# Side-chain replacements in a nanobody against an Hpt domain

A leucine on one helix of the target, an Hpt domain-containing protein, lay at the heart of this site, where the nanobody's CDR1 and CDR3 loops converged.

Target sequence: MEKENFNINEALSRLDGDAGLLRELAGLFLENYPAQLEGIQSAVAQNDSKALENAAHNIKGSAGVICAKPVFEVAQRLEIMGKENNLTSVKEIYATLEKELGRLRSKLEAIIVENPL

Starting nanobody: QVQLVESGGGLVQAGGSLKVSCAASGRNSFVLLFAWFRQAPGKEREFVSGITILGNTEYADSVKGRFTISRDNTKNTVSLQMDSLKPEDTAVYYCAATREFIDISPDPEAYAYWGQGTQVTVSS

Folding the sequences together gives this model.
């Protein structure tokens, strides 16, 4: 398990050790995050700071539930940028989010393979 | 395709108790967030309570201390225990849910799935 990107032990602890539930959460994250990311991309493209704040808040919450700290931290930066209406360098931060989500996706896919229904 | 089915509504005297429940079923039906809304005749649907996958809860001020929301993640169900019922609690109670990672919201539009509603009537 790679602790830097995704802390499976912390996630399991919050779920009372329920690996089946963790697998369900991993699947739901993979199902939901593409649309969440599209929401952020649209907010950035339209220079819409309120939409950015709201969309970043949602993916920050998703990352928090599964203890994905790198994704959580980048989403939090985007949320703050939206809240403060300061989109300087927002495209670079968005690109960082895409990269961290790609790394997280690989980890979550491994969890699903290792815990088939 | 999440289907929500409520149960447990009915007629009860003021001061009494009632429990409503809701089961989510269907293919890929596990939900992250359940909420209860209610709608009295002539009024807009209003938020009552919500609960996350981790057990965090929210309550409308009007029901705090009287209502208790709970969920069973293995059965994909949610319940609302309603104590110290008042006539103003009379409404159709709706189960709502989403598979999205969002915070509990008082906005009905945050929830993708809805049950048919169950009538709760509190007589004086």
């Amino acid at each position: 398990m790679e602790k830097e990107n995704f802390n499976i032990n912390e996630a399991l602890s919050r779920l009372d050790g329920d690996a089946g539930l963790l697998r369900e959460l991993a699947g739901l994250f993979l199902e939901n995050y593409p649309a969440q990311l599209e929401g952020i991309q649209s907010a950035v493209a339209q220079n819409d700071s309120k939409a950015l704040e709201n969309a970043a808040h949602n993916i920050k919450g998703s990352a928090g539930v599964i203890c994905a700290k790198p994704v959580f931290e980048v989403a939090q930066r985007l949320e703050i940028m939206g809240k403060e209406n300061n989109l300087t360098s927002v495209k670079e931060i968005y690109a960082t989010l895409e990269k961290e989500l790609g790394r997280l996706r690989s980890k979550l896919e491994a969890i699903i393979v290792e815990n088939p229904l | 395709q999440v289907q929500l089915v409520e149960s447990g509504g009915g007629l009860v005297q003021a001061g009494g108790s009632l429990k409503v429940s809701c089961a989510a079923s269907g293919r890929n039906s596990f939900v992250l967030l359940f909420a209860w809304f209610r709608q009295a005749p002539g009024k807009e649907r209003e938020f009552v309570s919500g609960i996350t996958i981790l057990g965090n809860t929210e309550y409308a001020d009007s029901v705090k201390g009287r209502f208790t929301i709970s969920r069973d993640n293995t059965k994909n169900t949610v319940s609302l225990q309603m104590d110290s019922l008042k006539p103003e609690d009379t409404a159709v109670y709706y189960c709502a849910a989403t598979r999205e990672f969002i915070d509990i919201s008082p906005d009905p539009e945050a929830y993708a799935y809805w049950g048919q509603g169950t009538q709760v009537t509190v007589s004086s």

That leucine was L28, numbering sequentially along each chain rather than by an antibody scheme. Every structure and every effect on binding described here came from computation, not experiment.

## R to H at position 99, E to L at position 100

Binder R99 lay against target L28, formed a salt bridge with E31 and made a backbone hydrogen bond to N32, which binder E100 only grazed. The replacements were predicted to render the nanobody a weaker binder than the starting design. No reliable pose emerged, but histidine, short and mostly neutral, would probably lose the salt bridge.

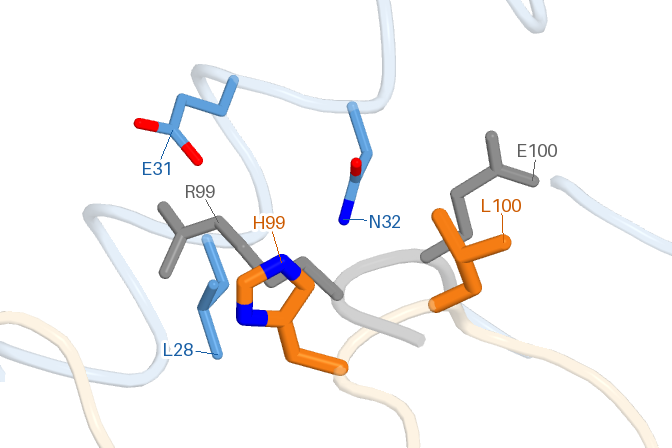
R to H at position 99 and E to L at position 100, with old side chains gray, new ones orange, and target L28, E31 and N32 blue. Here and below, any dashes link polar atoms that lie close in one sampled model; a bond that most other predictions lack is treated as absent in the text.

## I to Y at position 53, R to T at position 99

Binder I53, in CDR2, rested on target L25, while R99 spanned L28 and E31. The computed bottom line was poorer binding. The pose was uncertain, and either tyrosine's bulk or the lost charge could have been responsible.

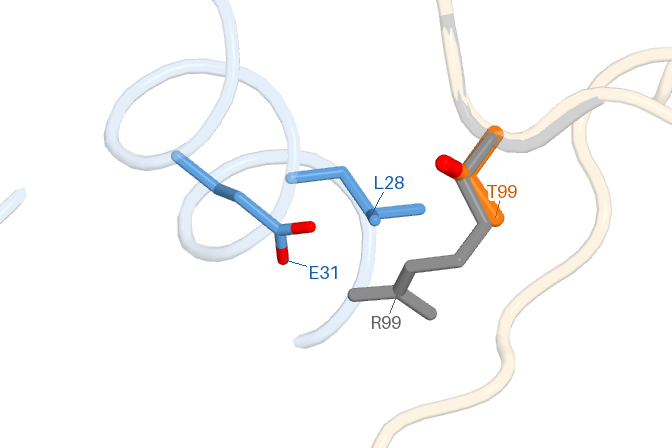
R to T at position 99, laid onto the earlier pose, near target L28 and E31.

## V to P at position 31, E to Q at position 100

Binder V31 had no steady partner, and E100 only brushed target N32. Against the target, this variant was predicted to perform worse than the current lead. It had no dependable pose, and the old contacts offered little explanation, though proline may have distorted CDR1.

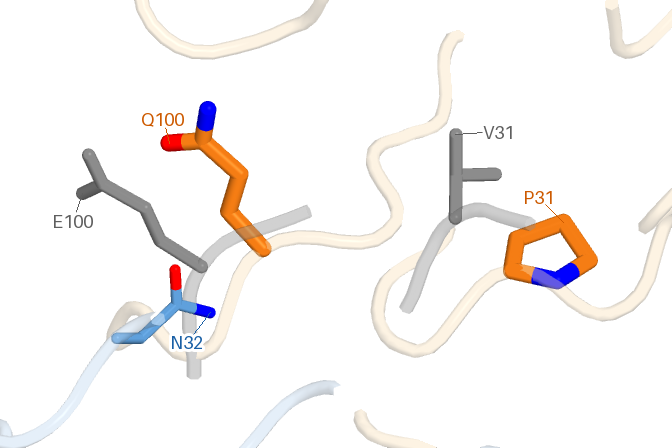
V to P at position 31 and E to Q at position 100, with target N32.

## L to W at position 54, D to Y at position 103

Binder L54 leaned on target R14, and D103 touched and hydrogen-bonded to target H57. Once both aromatics were introduced, the modelled interaction weakened. Their placement was unclear; crowding or loss of the hydrogen bond would be plausible causes.

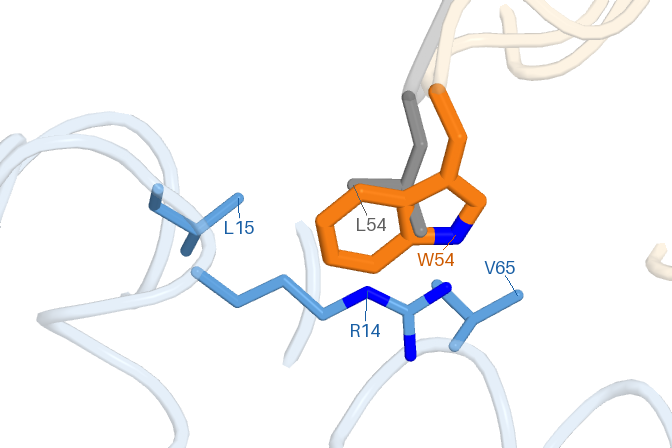
L to W at position 54, near target R14, L15 and V65.

## I to V at position 53

This replacement trimmed one carbon from the binder side chain resting on target L25. Predicted engagement of the target waned. Valine may have filled the space less well, although no trustworthy pose showed this.

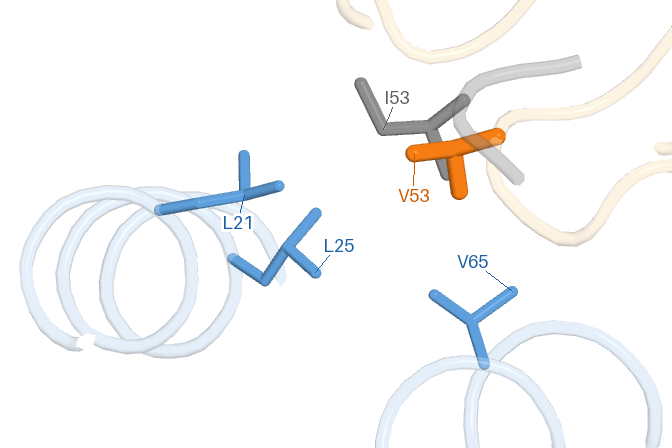
I to V at position 53, near target L21, L25 and V65.

## I to S at position 102

Binder I102, in CDR3, made no lasting contact with the target. Serine was expected to leave binding about as strong as the current lead's, and was not kept. The pose was unresolved, but tolerance of a small polar residue suggested that this side chain contributed little.

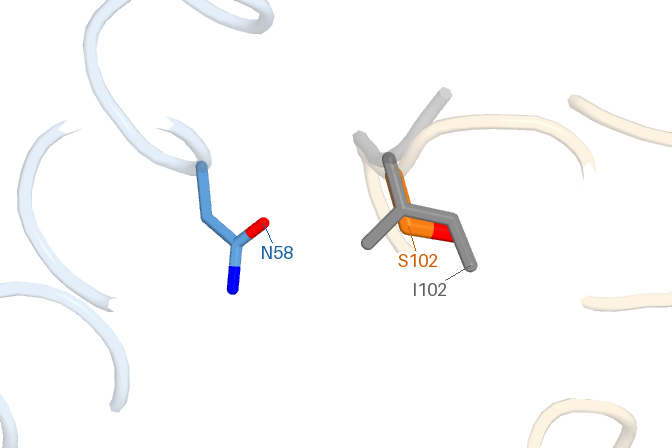
I to S at position 102, near target N58.

## L to A at position 32, I to V at position 53

Binder L32, in CDR1, pressed on target L28, and I53 on target L25. The predicted result was greatly improved binding, and this variant became the current lead, carrying both replacements forward.

A32 only grazed L28, V53 still met L25, and binder F101 gained a backbone hydrogen bond to target N32. Since valine alone had been unfavorable, the gain pointed to alanine, at least alongside V53. Removing leucine's bulk probably let CDR3 settle better against the helix.

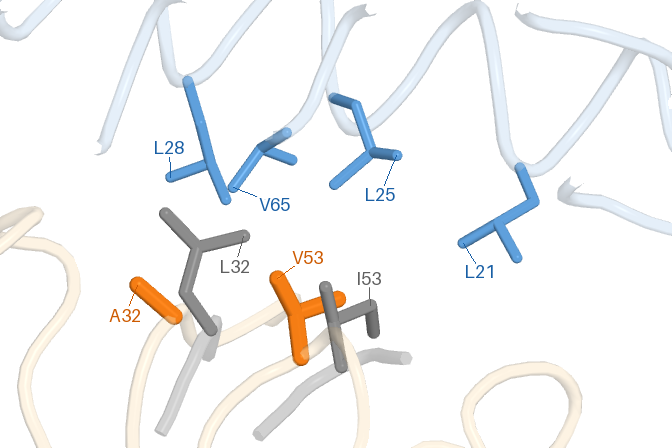
L to A at position 32 and I to V at position 53, with target L21, L25, L28 and V65.

## R to I at position 99

In the new lead, binder R99 retained its contacts with target L28, E31 and N32. The isoleucine variant performed far worse in the prediction and could not be placed reliably. This isolated replacement suggested that hydrophobicity was not enough: arginine offers both an aliphatic stem for L28 and a charged tip for E31.

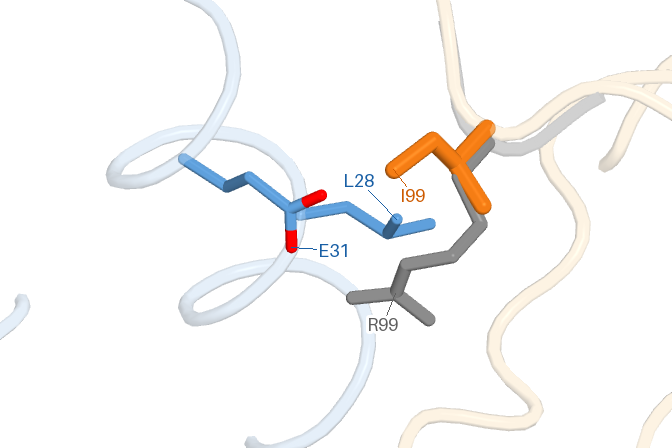
R to I at position 99, laid onto the earlier pose, near target L28 and E31.

## R to N at position 99, D to Q at position 103

Binder R99 paired with target E31, and D103 hydrogen-bonded to target H57. Once both became neutral amides, the computed interaction weakened sharply. No clear pose remained. Amides can hydrogen-bond but cannot form salt bridges, a likely cost at position 99, though the two effects could not be separated.

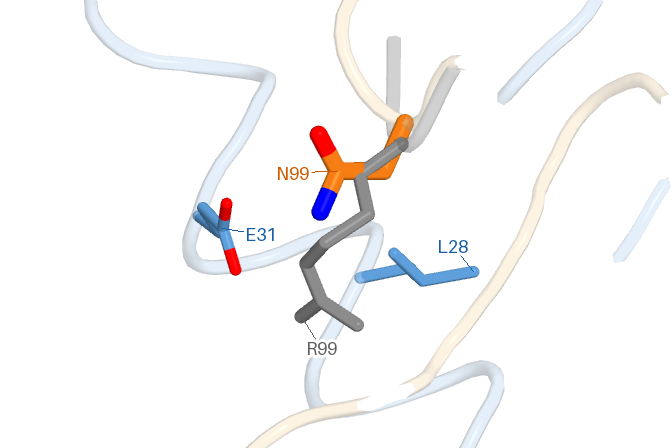
R to N at position 99, laid onto the earlier pose, near target L28 and E31.

## A to K at position 32, L to N at position 54

Binder A32 skimmed target L28, and L54 now sat against target V65. Modelled engagement fell steeply, leaving the pose in doubt. Lysine may have forced bulk and charge against L28, while polar asparagine would be a poor partner for V65.

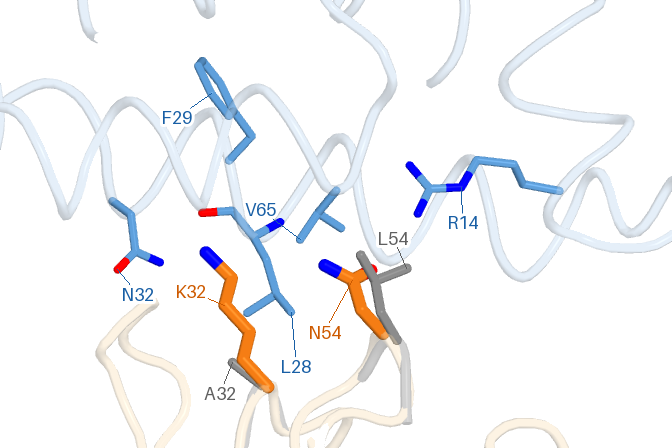
A to K at position 32 and L to N at position 54, laid onto the earlier pose, with target R14, L28, F29, N32 and V65.

## A to T at position 32

Binder A32, lightly touching target L28, gave way to a somewhat larger, branched residue. This was predicted to render binding weaker than the current lead's. T32 still only grazed L28, but binder F101 lost its packing against target F29 and its backbone hydrogen bond to target N32. Extra bulk here apparently disturbed the seating of CDR3, consistent with the leucine result.

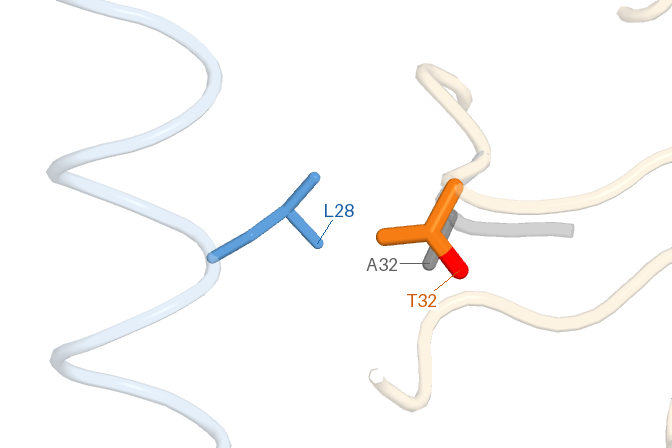
A to T at position 32, beside target L28.

## F to Y at position 30, R to L at position 99

Binder F30 covered target L21, E24 and L28, while R99 reached across L28 to E31. The computed verdict was much poorer binding, with no convincing pose. Losing the salt bridge might have sufficed, so the effect of tyrosine's hydroxyl remained unknown.

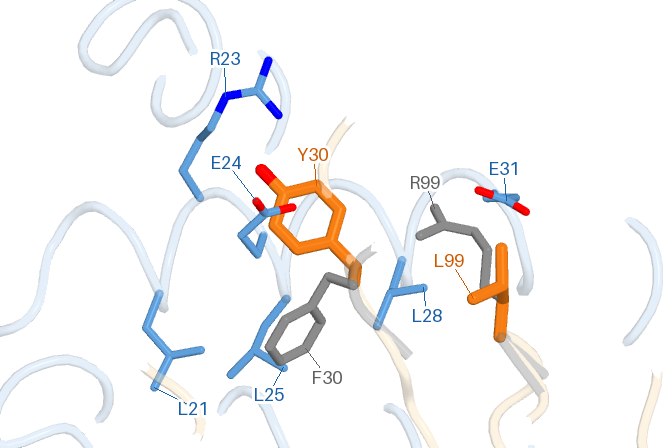
F to Y at position 30 and R to L at position 99, laid onto the earlier pose, with target L21, E24, L28 and E31 among the residues drawn.

## F to K at position 30

Here only the binder's ring over target L21, E24 and L28 was replaced. The variant was predicted to perform far worse than the current lead. Its contacts were uncertain, but any attraction between lysine and E24 seemingly failed to repay the loss of a broad nonpolar face over the leucines.

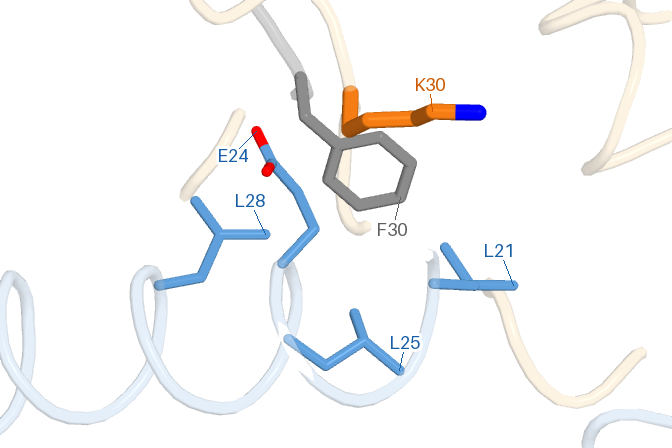
F to K at position 30, near target L21, E24, L25 and L28.

## L to Y at position 54, R to N at position 99

Binder L54 contacted target V65, and R99 held L28, E31 and N32. With both replaced, the modelled interaction weakened greatly, and no pose was credible. This matched the other variants lacking R99, so tyrosine could not be judged separately.

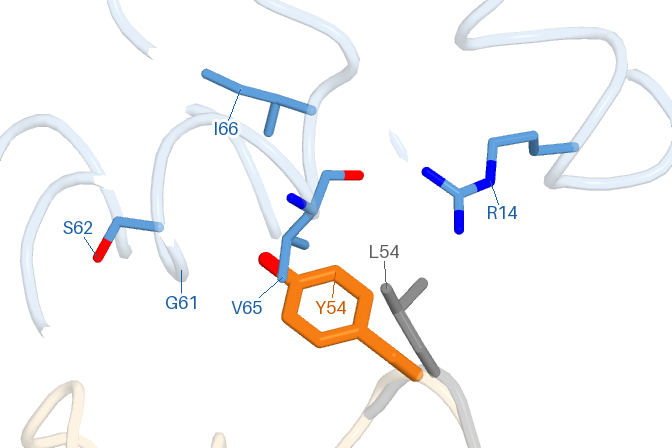
L to Y at position 54, laid onto the earlier pose, near target R14, G61, S62, V65 and I66.

## L to V at position 54, F to Q at position 101

Binder L54 touched target V65, while F101 nestled among target L28, F29, N32, S62 and V65. Predicted engagement dropped sharply. The geometry was unresolved; burying glutamine's amide in this partly hydrophobic hollow was probably costly, and the shorter valine may have contributed.

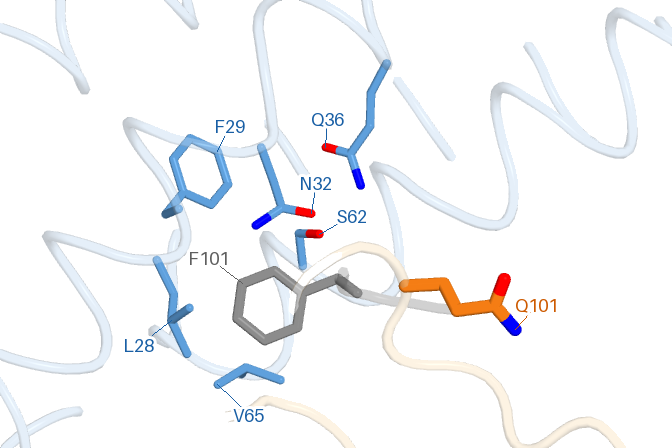
F to Q at position 101, laid onto the earlier pose, among target L28, F29, N32, Q36, S62 and V65.

## F to L at position 101

Binder F101 filled that same hollow and made a backbone hydrogen bond to target N32. Leucine was predicted to render the nanobody a stronger binder than the current lead, and was kept. L101 preserved the hydrogen bond and the packing against L28, N32 and S62, but no longer reached F29 or V65. The contacts alone did not explain the gain; perhaps a smaller, still nonpolar side chain fitted with less strain.

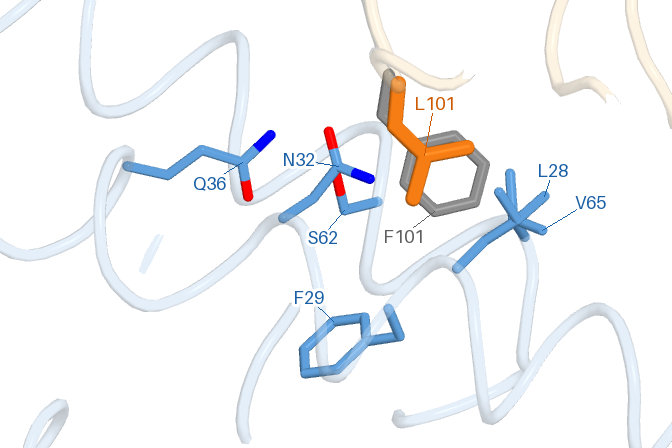
F to L at position 101, among target L28, F29, N32, Q36, S62 and V65.

## The resulting design and what the target favored

The best design overall combined L to A at position 32, I to V at position 53 and F to L at position 101. It was predicted to bind far better than the start, with moderate confidence in the modelled interface.

Final sequence: QVQLVESGGGLVQAGGSLKVSCAASGRNSFVALFAWFRQAPGKEREFVSGITVLGNTEYADSVKGRFTISRDNTKNTVSLQMDSLKPEDTAVYYCAATRELIDISPDPEAYAYWGQGTQVTVSS

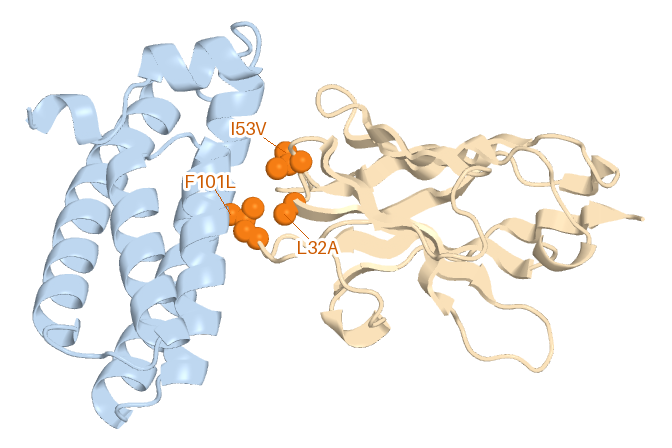
The whole final complex, with the target pale blue, the binder pale orange and side chains differing from the start as orange spheres.

The predictions favored nonpolar cover for the target's hydrophobic patch: aromatic F30 over target L21, E24 and L28, V53 against L25 and V65, and L54 against V65. Framework N73 also touched target L21. In CDR3, they favored a long, positive arginine at position 99 for target L28 and E31, and leucine over phenylalanine at position 101, both making backbone hydrogen bonds to target N32. Binder D103 supplied a hydrogen bond to target H57, although neither it nor L54 was replaced alone.

Binder position 32 did best as alanine, apparently leaving CDR3 room to settle. The predictions argued against adding bulk there, removing R99, or putting lysine at position 30, and less directly against a polar side chain at position 101.